# Mutating a minibinder against a bacterial DUF4911 protein

The target was a bacterial DUF4911 domain-containing protein.

Target sequence: MKPEAPGVPVEAGAPFTVESVGSDQLVRLHFFVPRAAVSTTRFILEGYDHLGVQTSEPGSSHVTWTVPAALRPDAEALLADLLTRLR

Starting binder sequence: DRIEKRVFKEFIKLLEKVADSPGFNPKIARLYARGAFRFAKYVTGPANSDELEKLIKKIFKLLASPDVDADEIKRALRRLVRLLRRIFEENMQ

Co-folded model of the target and the binder:
């Protein structure tokens, strides 16, 4: 509970879950990828200046992107597309 | 250290899949072009920037056109894939 727990993917139809934080200034996108893909998603996110920050617990396949609310549409579009191709 | 060969190679494959997709989504094309520019510059620094910058500017110009031409953008994205592969071969052996 102490870290913002990785969201459980919404059941069918949603590749990731969204959590609003910081009085709606930020959103967290919670998703799963194979452990081998965790560095891939991080590298890709880091290539987009100021889009967001990836976090994950060591050894976990649960991944979080924390992004400014204003950039949520871009982050969601990128993540949704990546997840169709990395799985 | 933050730009692994495996991950850059994976990004090139992702971009190729976008270029070869039967549909066309200009938001996705724009996002991947932004990423490609950044990742290539991480690898090359200033050394290959002219060819890369010209191609990226062309892609963004095409995406900003009132009459978006999906086929021309996809051709430009495929050219970008070839450029990224050359950058990979020259810089990340």
């Amino acid at each position: 509970m102490k870290p913002e727990a990785p969201g459980v993917p919404v059941e069918a139809g949603a590749p990731f879950t969204v959590e609003s934080v910081g009085s709606d200034q930020l959103v967290r996108l919670h998703f799963f990828v194979p452990r081998a893909a965790v560095s891939t998603t991080r590298f890709i996110l880091e290539g987009y200046d100021h889009l967001g920050v990836q976090t994950s617990e060591p050894g976990s396949s649960h991944v979080t992107w924390t992004v400014p609310a204003a950039l949520r549409p871009d982050a969601e579009a990128l993540l949704a597309d990546l997840l169709t191709r990395l799985r | 250290d933050r730009i692994e060969k495996r991950v850059f190679k994976e990004f090139i494959k992702l971009l190729e899949k976008v270029a070869d997709s039967p549909g066309f989504n200009p938001k996705i094309a724009r996002l991947y072009a932004r990423g490609a520019f950044r990742f290539a510059k991480y690898v090359t620094g200033p050394a290959n920037s002219d060819e890369l910058e010209k191609l990226i500017k062309k892609i963004f110009k095409l995406l900003a056109s009132p009459d978006v031409d999906a086929d021309e953008i996809k051709r430009a994205l495929r050219r970008l894939v070839r450029l990224l592969r050359r950058i990979f071969e020259e810089n990340m052996q």

All structures and binding outcomes here were predicted by computer, and none was measured in an experiment.

1. The first design combined L14N, K17I, R34M and Y42F. On the binder's first helix, Leu14 had packed against target Arg85 and Leu86, and Lys17 against Arg85. On its second, Arg34 had rested on target Tyr48, while Tyr42 had no lasting contact. Predicted affinity fell far below that of the starting binder, which remained the running best. The variant could not be placed reliably on the target. Polar asparagine may have spoiled the greasy contact with Leu86, but the mutations were not tested separately.

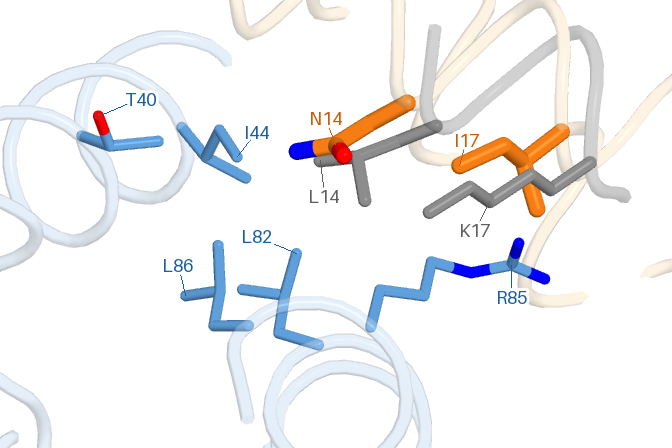
L14N and K17I near target Arg85 and Leu86, with old side chains in gray, new ones in orange and target residues in blue. Here and below, any dashes link polar atoms that lie close in one sampled model; the text goes by what most predictions agree on, which may be fewer bonds.

2. G35S added a side chain in the second helix, where glycine had only grazed target Tyr48. Carrying G35S, the binder was predicted to bind worse than the running best, and its position became uncertain. Glycine lets helices approach closely, so even serine may have been too large here.

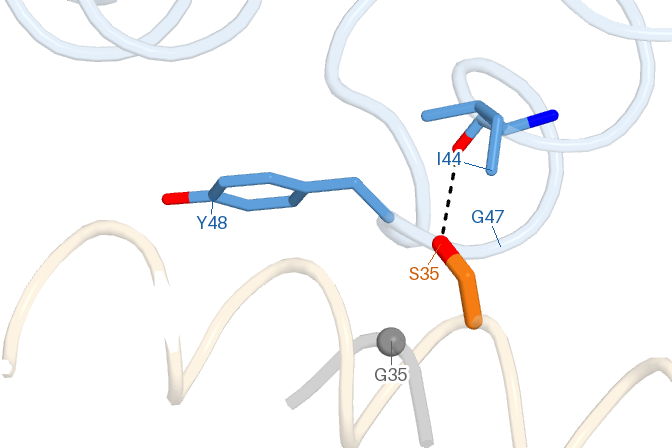
G35S with target Ile44, Gly47 and Tyr48.

3. Next came R2K, I3L, V18E and L31G. In the binder's first helix, Arg2 had no persistent contact, Ile3 lay against target Phe43, and Val18 brushed target Asp81 and Arg85. Binder Leu31 packed against target Tyr48 and Leu78 and made a backbone hydrogen bond with Tyr48. The prediction was a much worse binder, with no dependable pose. Glycine at 31 would remove hydrophobic packing and loosen the helix, though the other mutations may have contributed.

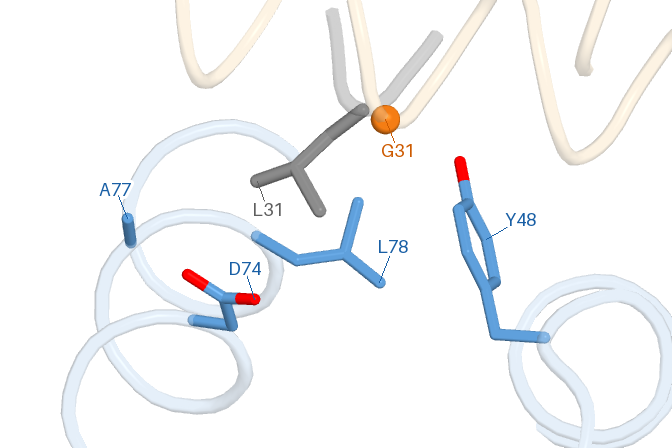
L31G overlaid on the earlier pose, with target Tyr48, Asp74, Ala77 and Leu78.

4. I3E put an acid in place of the binder isoleucine lying on target Phe43. Predicted engagement of the target stayed about the same, and the running best was kept. Glu3 hydrogen-bonded to target Ser39, while binder Glu4 took up packing on Phe43 and binder Glu10 gained a hydrogen bond to target Thr40. These contacts may have offset the loss of isoleucine.

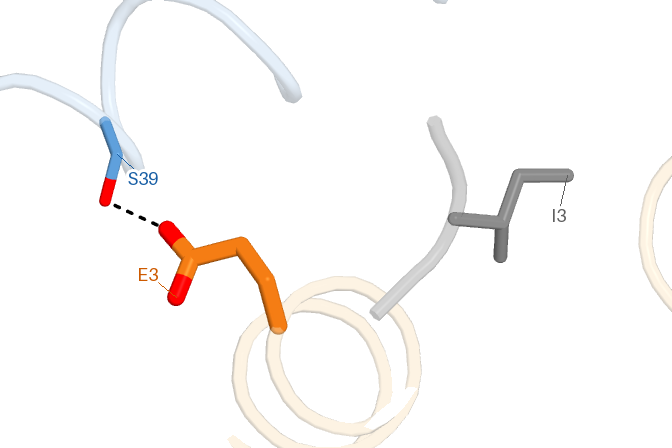
I3E beside target Ser39, with the old binder overlaid on the new pose.

5. L31H changed only the binder leucine that sat against target Tyr48 and Leu78. Computed affinity dropped sharply, and no convincing complex emerged. Histidine is flatter and more polar than leucine, and probably suited this hydrophobic patch poorly.

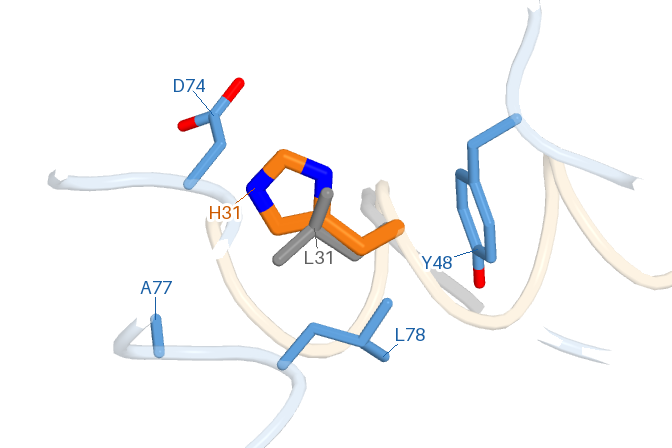
L31H overlaid on the earlier pose, near target Tyr48 and Leu78.

6. R6N shortened a first-helix arginine that hydrogen-bonded to target Ser39, Thr40 and the backbone of Ala36. With R6N, the binder was expected to bind far worse than the running best. Its placement was unreliable. Asparagine can also form hydrogen bonds, but it presumably lacked the reach to replace arginine.

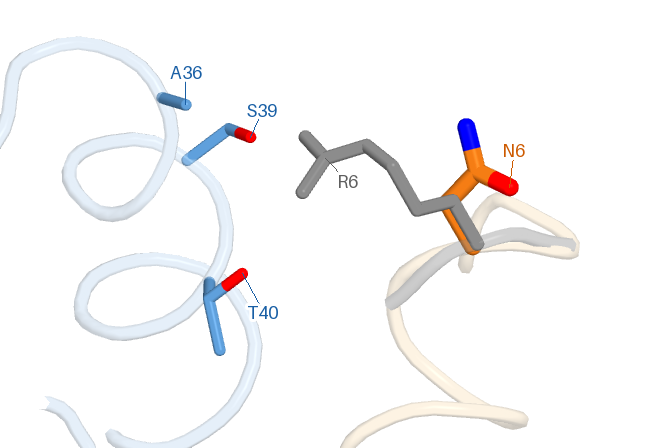
R6N overlaid on the earlier pose, with target Ala36, Ser39 and Thr40.

7. This design joined S21Y, K27R, I28V and R34E. Binder Ser21, in a loop, had skimmed target Arg85. In the second helix, Lys27 had packed and formed a salt bridge with target Asp74, Ile28 had lain on target Ala77 and Asp81, and Arg34 on target Tyr48. The result was a better predicted binder, which became the running best with all four mutations. Arg27 kept the salt bridge and packed against target Pro73 and Ala77, while Tyr21, Val28 and Glu34 touched what their predecessors had. Binder Arg30 gained a salt bridge to Asp74 and binder Tyr32 reached target Leu78, although binder Leu31 stopped packing on Tyr48. A firmer hold around Asp74 was a plausible cause, but this design alone could not assign credit.

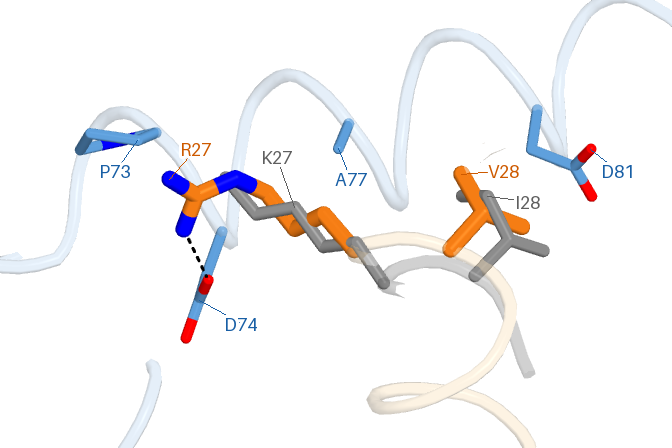
K27R and I28V with target Pro73, Asp74, Ala77 and Asp81.

8. K17S trimmed the binder lysine that leaned on target Arg85. Modelled engagement was essentially unchanged, so the mutation was not carried forward. Serine still packed against Arg85, suggesting that lysine's length and positive charge had offered little net benefit.

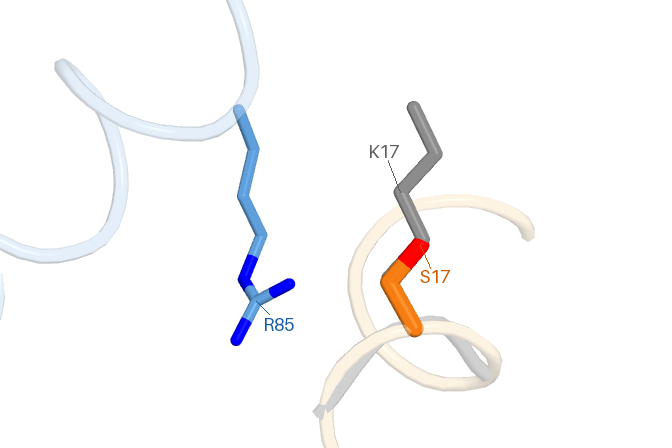
K17S beside target Arg85.

9. R27K restored the binder's original lysine, replacing the arginine that bridged to target Asp74 and packed on Pro73 and Ala77. Predicted affinity went steeply down, leaving no trustworthy pose. Charge alone was evidently not enough in this background. Arginine's broad, flat guanidinium group probably combined packing and ion pairing in a way lysine could not.

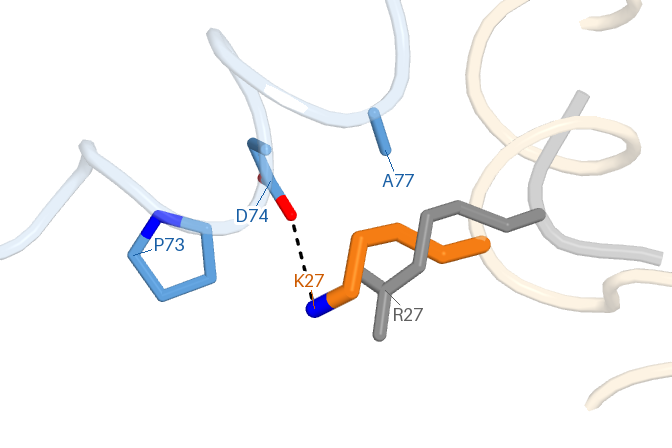
R27K with target Pro73, Asp74 and Ala77.

10. V18I slightly enlarged a first-helix residue that made only glancing contact with target Asp81 and Arg85. Carrying V18I, the binder was computed to bind much worse than the running best and had no well-defined position. Such faint contacts did not explain the loss, though the extra carbon may have crowded the binder's own core.

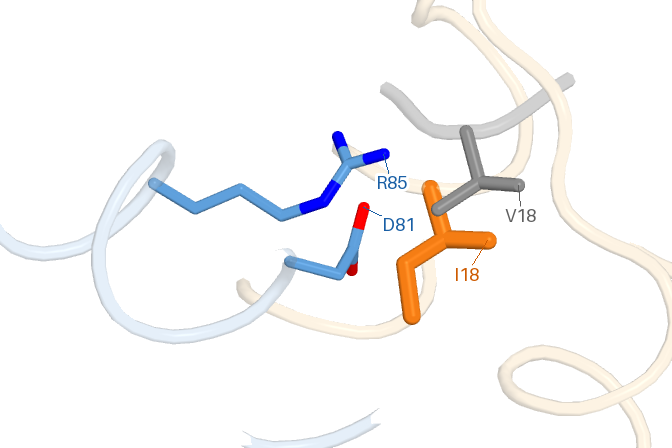
V18I near target Asp81 and Arg85.

11. F11I removed an aromatic ring from the binder's first helix. Phe11 had packed on target Ile44 in the starting complex, but in the running best it just brushed target Tyr48. The prediction was a far poorer binder that could not be docked with confidence. That light contact offered little explanation; perhaps the ring filled space that the smaller, branched isoleucine could not.

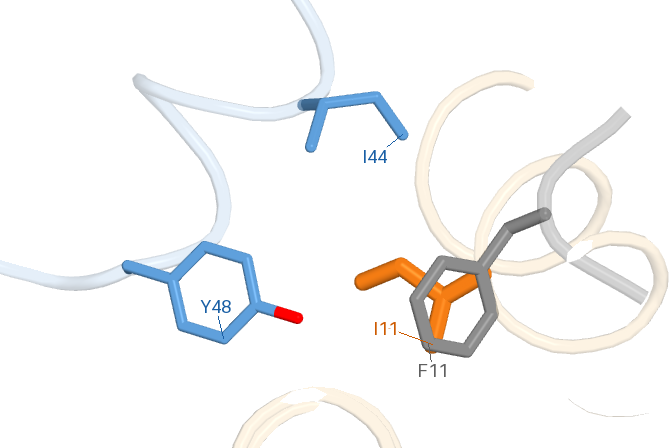
F11I with target Ile44 and Tyr48.

12. K17E reversed the charge of the binder lysine lying against target Arg85. Predicted engagement strengthened, and this variant became the running best. Glu17 kept the packing and added a salt bridge to Arg85, although binder Tyr32 lost its contact with target Leu78. Since neutral serine had made little difference, the gain probably came from adding an attraction more than from removing a repulsion.

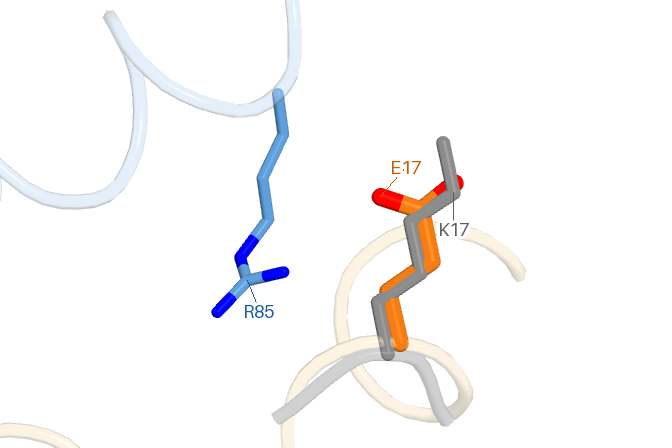
K17E beside target Arg85.

13. L14Y, R27K, V28F and L31F were made together. Binder Leu14 had rested on target Arg85 and Leu86, Arg27 had held target Pro73, Asp74 and Ala77, and Val28 had met target Ala77 and Asp81. Binder Leu31 had packed on target Asp74 and Leu78, with its backbone bonded to Tyr48. Expected affinity declined heavily, and the pose was unresolved. The new rings may have overfilled the interface, but R27K had already been damaging alone, so they could not be judged separately.

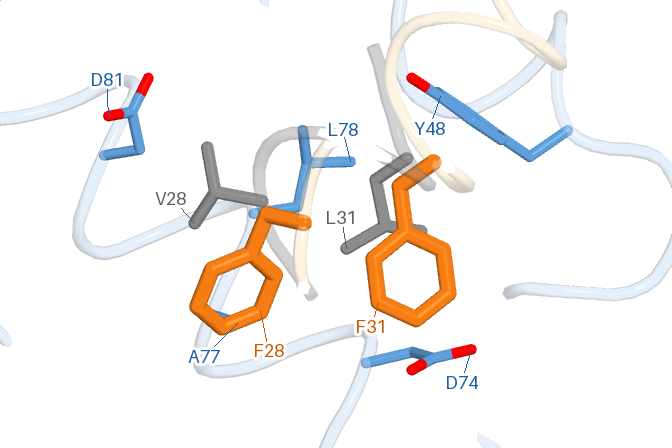
L31F and V28F overlaid on the earlier pose, with target Tyr48, Ala77, Leu78 and Asp81.

14. The next design carried R6P, E17R, R27Q and E34P. Binder Arg6 had hydrogen-bonded to target Ser39, and binder Glu34 had grazed target Tyr48. Binder Glu17 and Arg27 had formed salt bridges with target Arg85 and Asp74, respectively. With these mutations, the binder was predicted to bind far more weakly than the running best, and no credible complex was found. Proline disrupts helices, arginine at 17 would face a like charge, and glutamine cannot form a salt bridge. Any of these could have contributed.

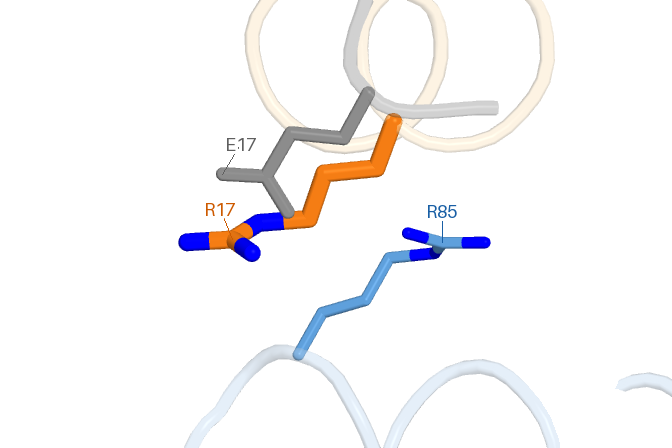
E17R overlaid on the earlier pose, beside target Arg85.

15. V7I lengthened a first-helix valine that packed against target Thr40 and Phe43. The outcome was a much worse predicted binder. Ile7 still touched Phe43 but no longer packed on Thr40, and binder Arg6 lost its hydrogen bond to target Ser39. The larger side chain may have nudged this end of the helix away from the target.

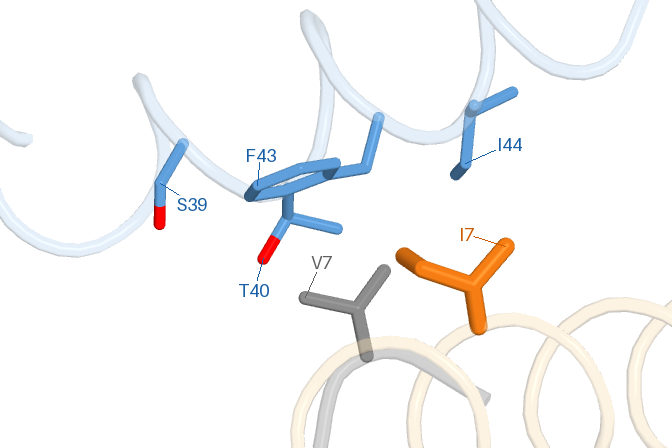
V7I with target Ser39, Thr40, Phe43 and Ile44.

16. This design brought together E10I, E17Q, Y21H and L31Q. Binder Glu10 had hydrogen-bonded to target Thr40, while Glu17 had paired with target Arg85 and Tyr21 had lightly touched it. Binder Leu31 had lain on target Asp74 and Leu78 and bonded to Tyr48 through its backbone. Computed engagement waned greatly, with no reliable placement. Losing the hydrogen bond at 10, the charge at 17 and the hydrophobic side chain at 31 could each have mattered.

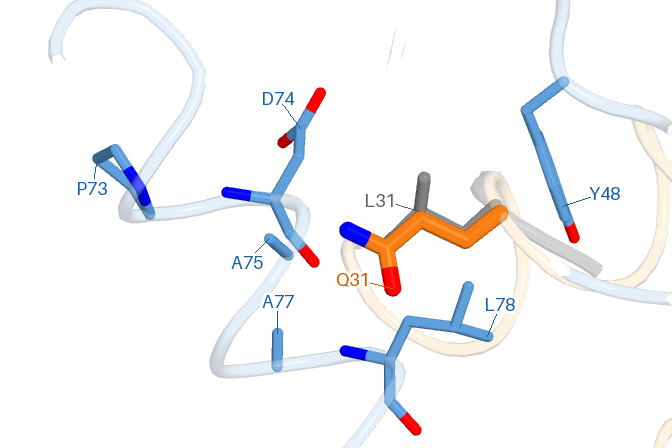
L31Q overlaid on the earlier pose, with target Tyr48, Asp74 and Leu78.

17. E4D, V18A, R27E and Y32W altered both binder helices. Glu4 had packed on target Phe43, Val18 had skimmed target Asp81 and Arg85, and Arg27 had paired with target Asp74 while resting on Pro73 and Ala77. Binder Tyr32 had packed against Asp81 and hydrogen-bonded to it. Predicted affinity was far lower, and the pose was uncertain. Glutamate at 27 would be expected to repel Asp74, and tryptophan lacks tyrosine's hydroxyl, but neither effect was isolated.

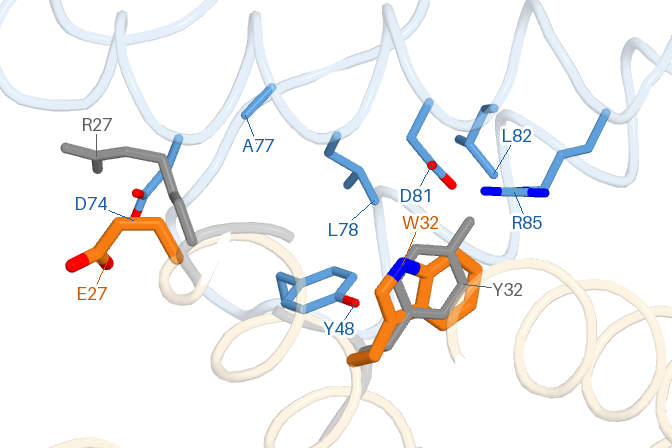
Y32W and R27E overlaid on the earlier pose, with target Asp74, Ala77, Leu78 and Asp81.

The overall best was design 12, carrying K17E, S21Y, K27R, I28V and R34E. It had a confidently modelled interface and was predicted to bind far better than the starting binder.

Final binder sequence: DRIEKRVFKEFIKLLEEVADYPGFNPRVARLYAEGAFRFAKYVTGPANSDELEKLIKKIFKLLASPDVDADEIKRALRRLVRLLRRIFEENMQ

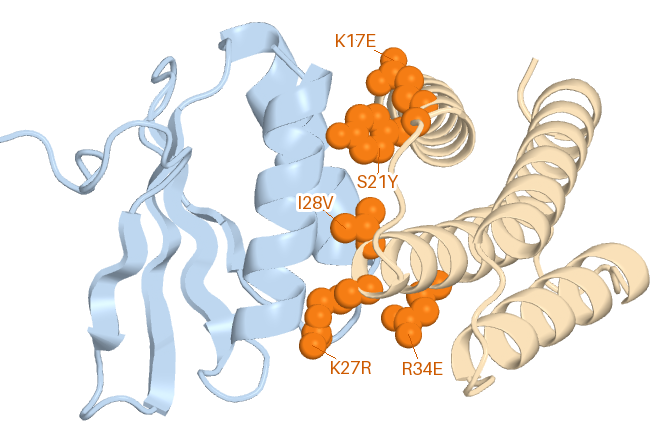
The final complex, with the target in pale blue, the binder in pale orange and the mutated side chains as orange spheres.

For this target, the predictions favor a snug hydrophobic center bordered by matched charges. Target Asp74 is best met by arginine at binder position 27, accompanied by Arg30, and target Arg85 by glutamate at 17. Binder Arg38 adds a salt bridge to target Asp49. The hydrogen bonds worth preserving run from binder Arg6, Glu10 and Tyr32 to target Ser39, Thr40 and Asp81, respectively.

In the center, the models favor leucine at binder position 31 against target Leu78, valine at 7 against Thr40 and Phe43, and phenylalanine at 11 against Ile44. Binder Leu14, Val28 and Phe39 also pack in the modelled interface, though none was mutated alone. Binder position 3 tolerated glutamate. The predictions argue against extra bulk at binder positions 7, 18 and 35, a shorter side chain at 6, a smaller one at 11, a polar one at 31, and lysine in place of Arg27.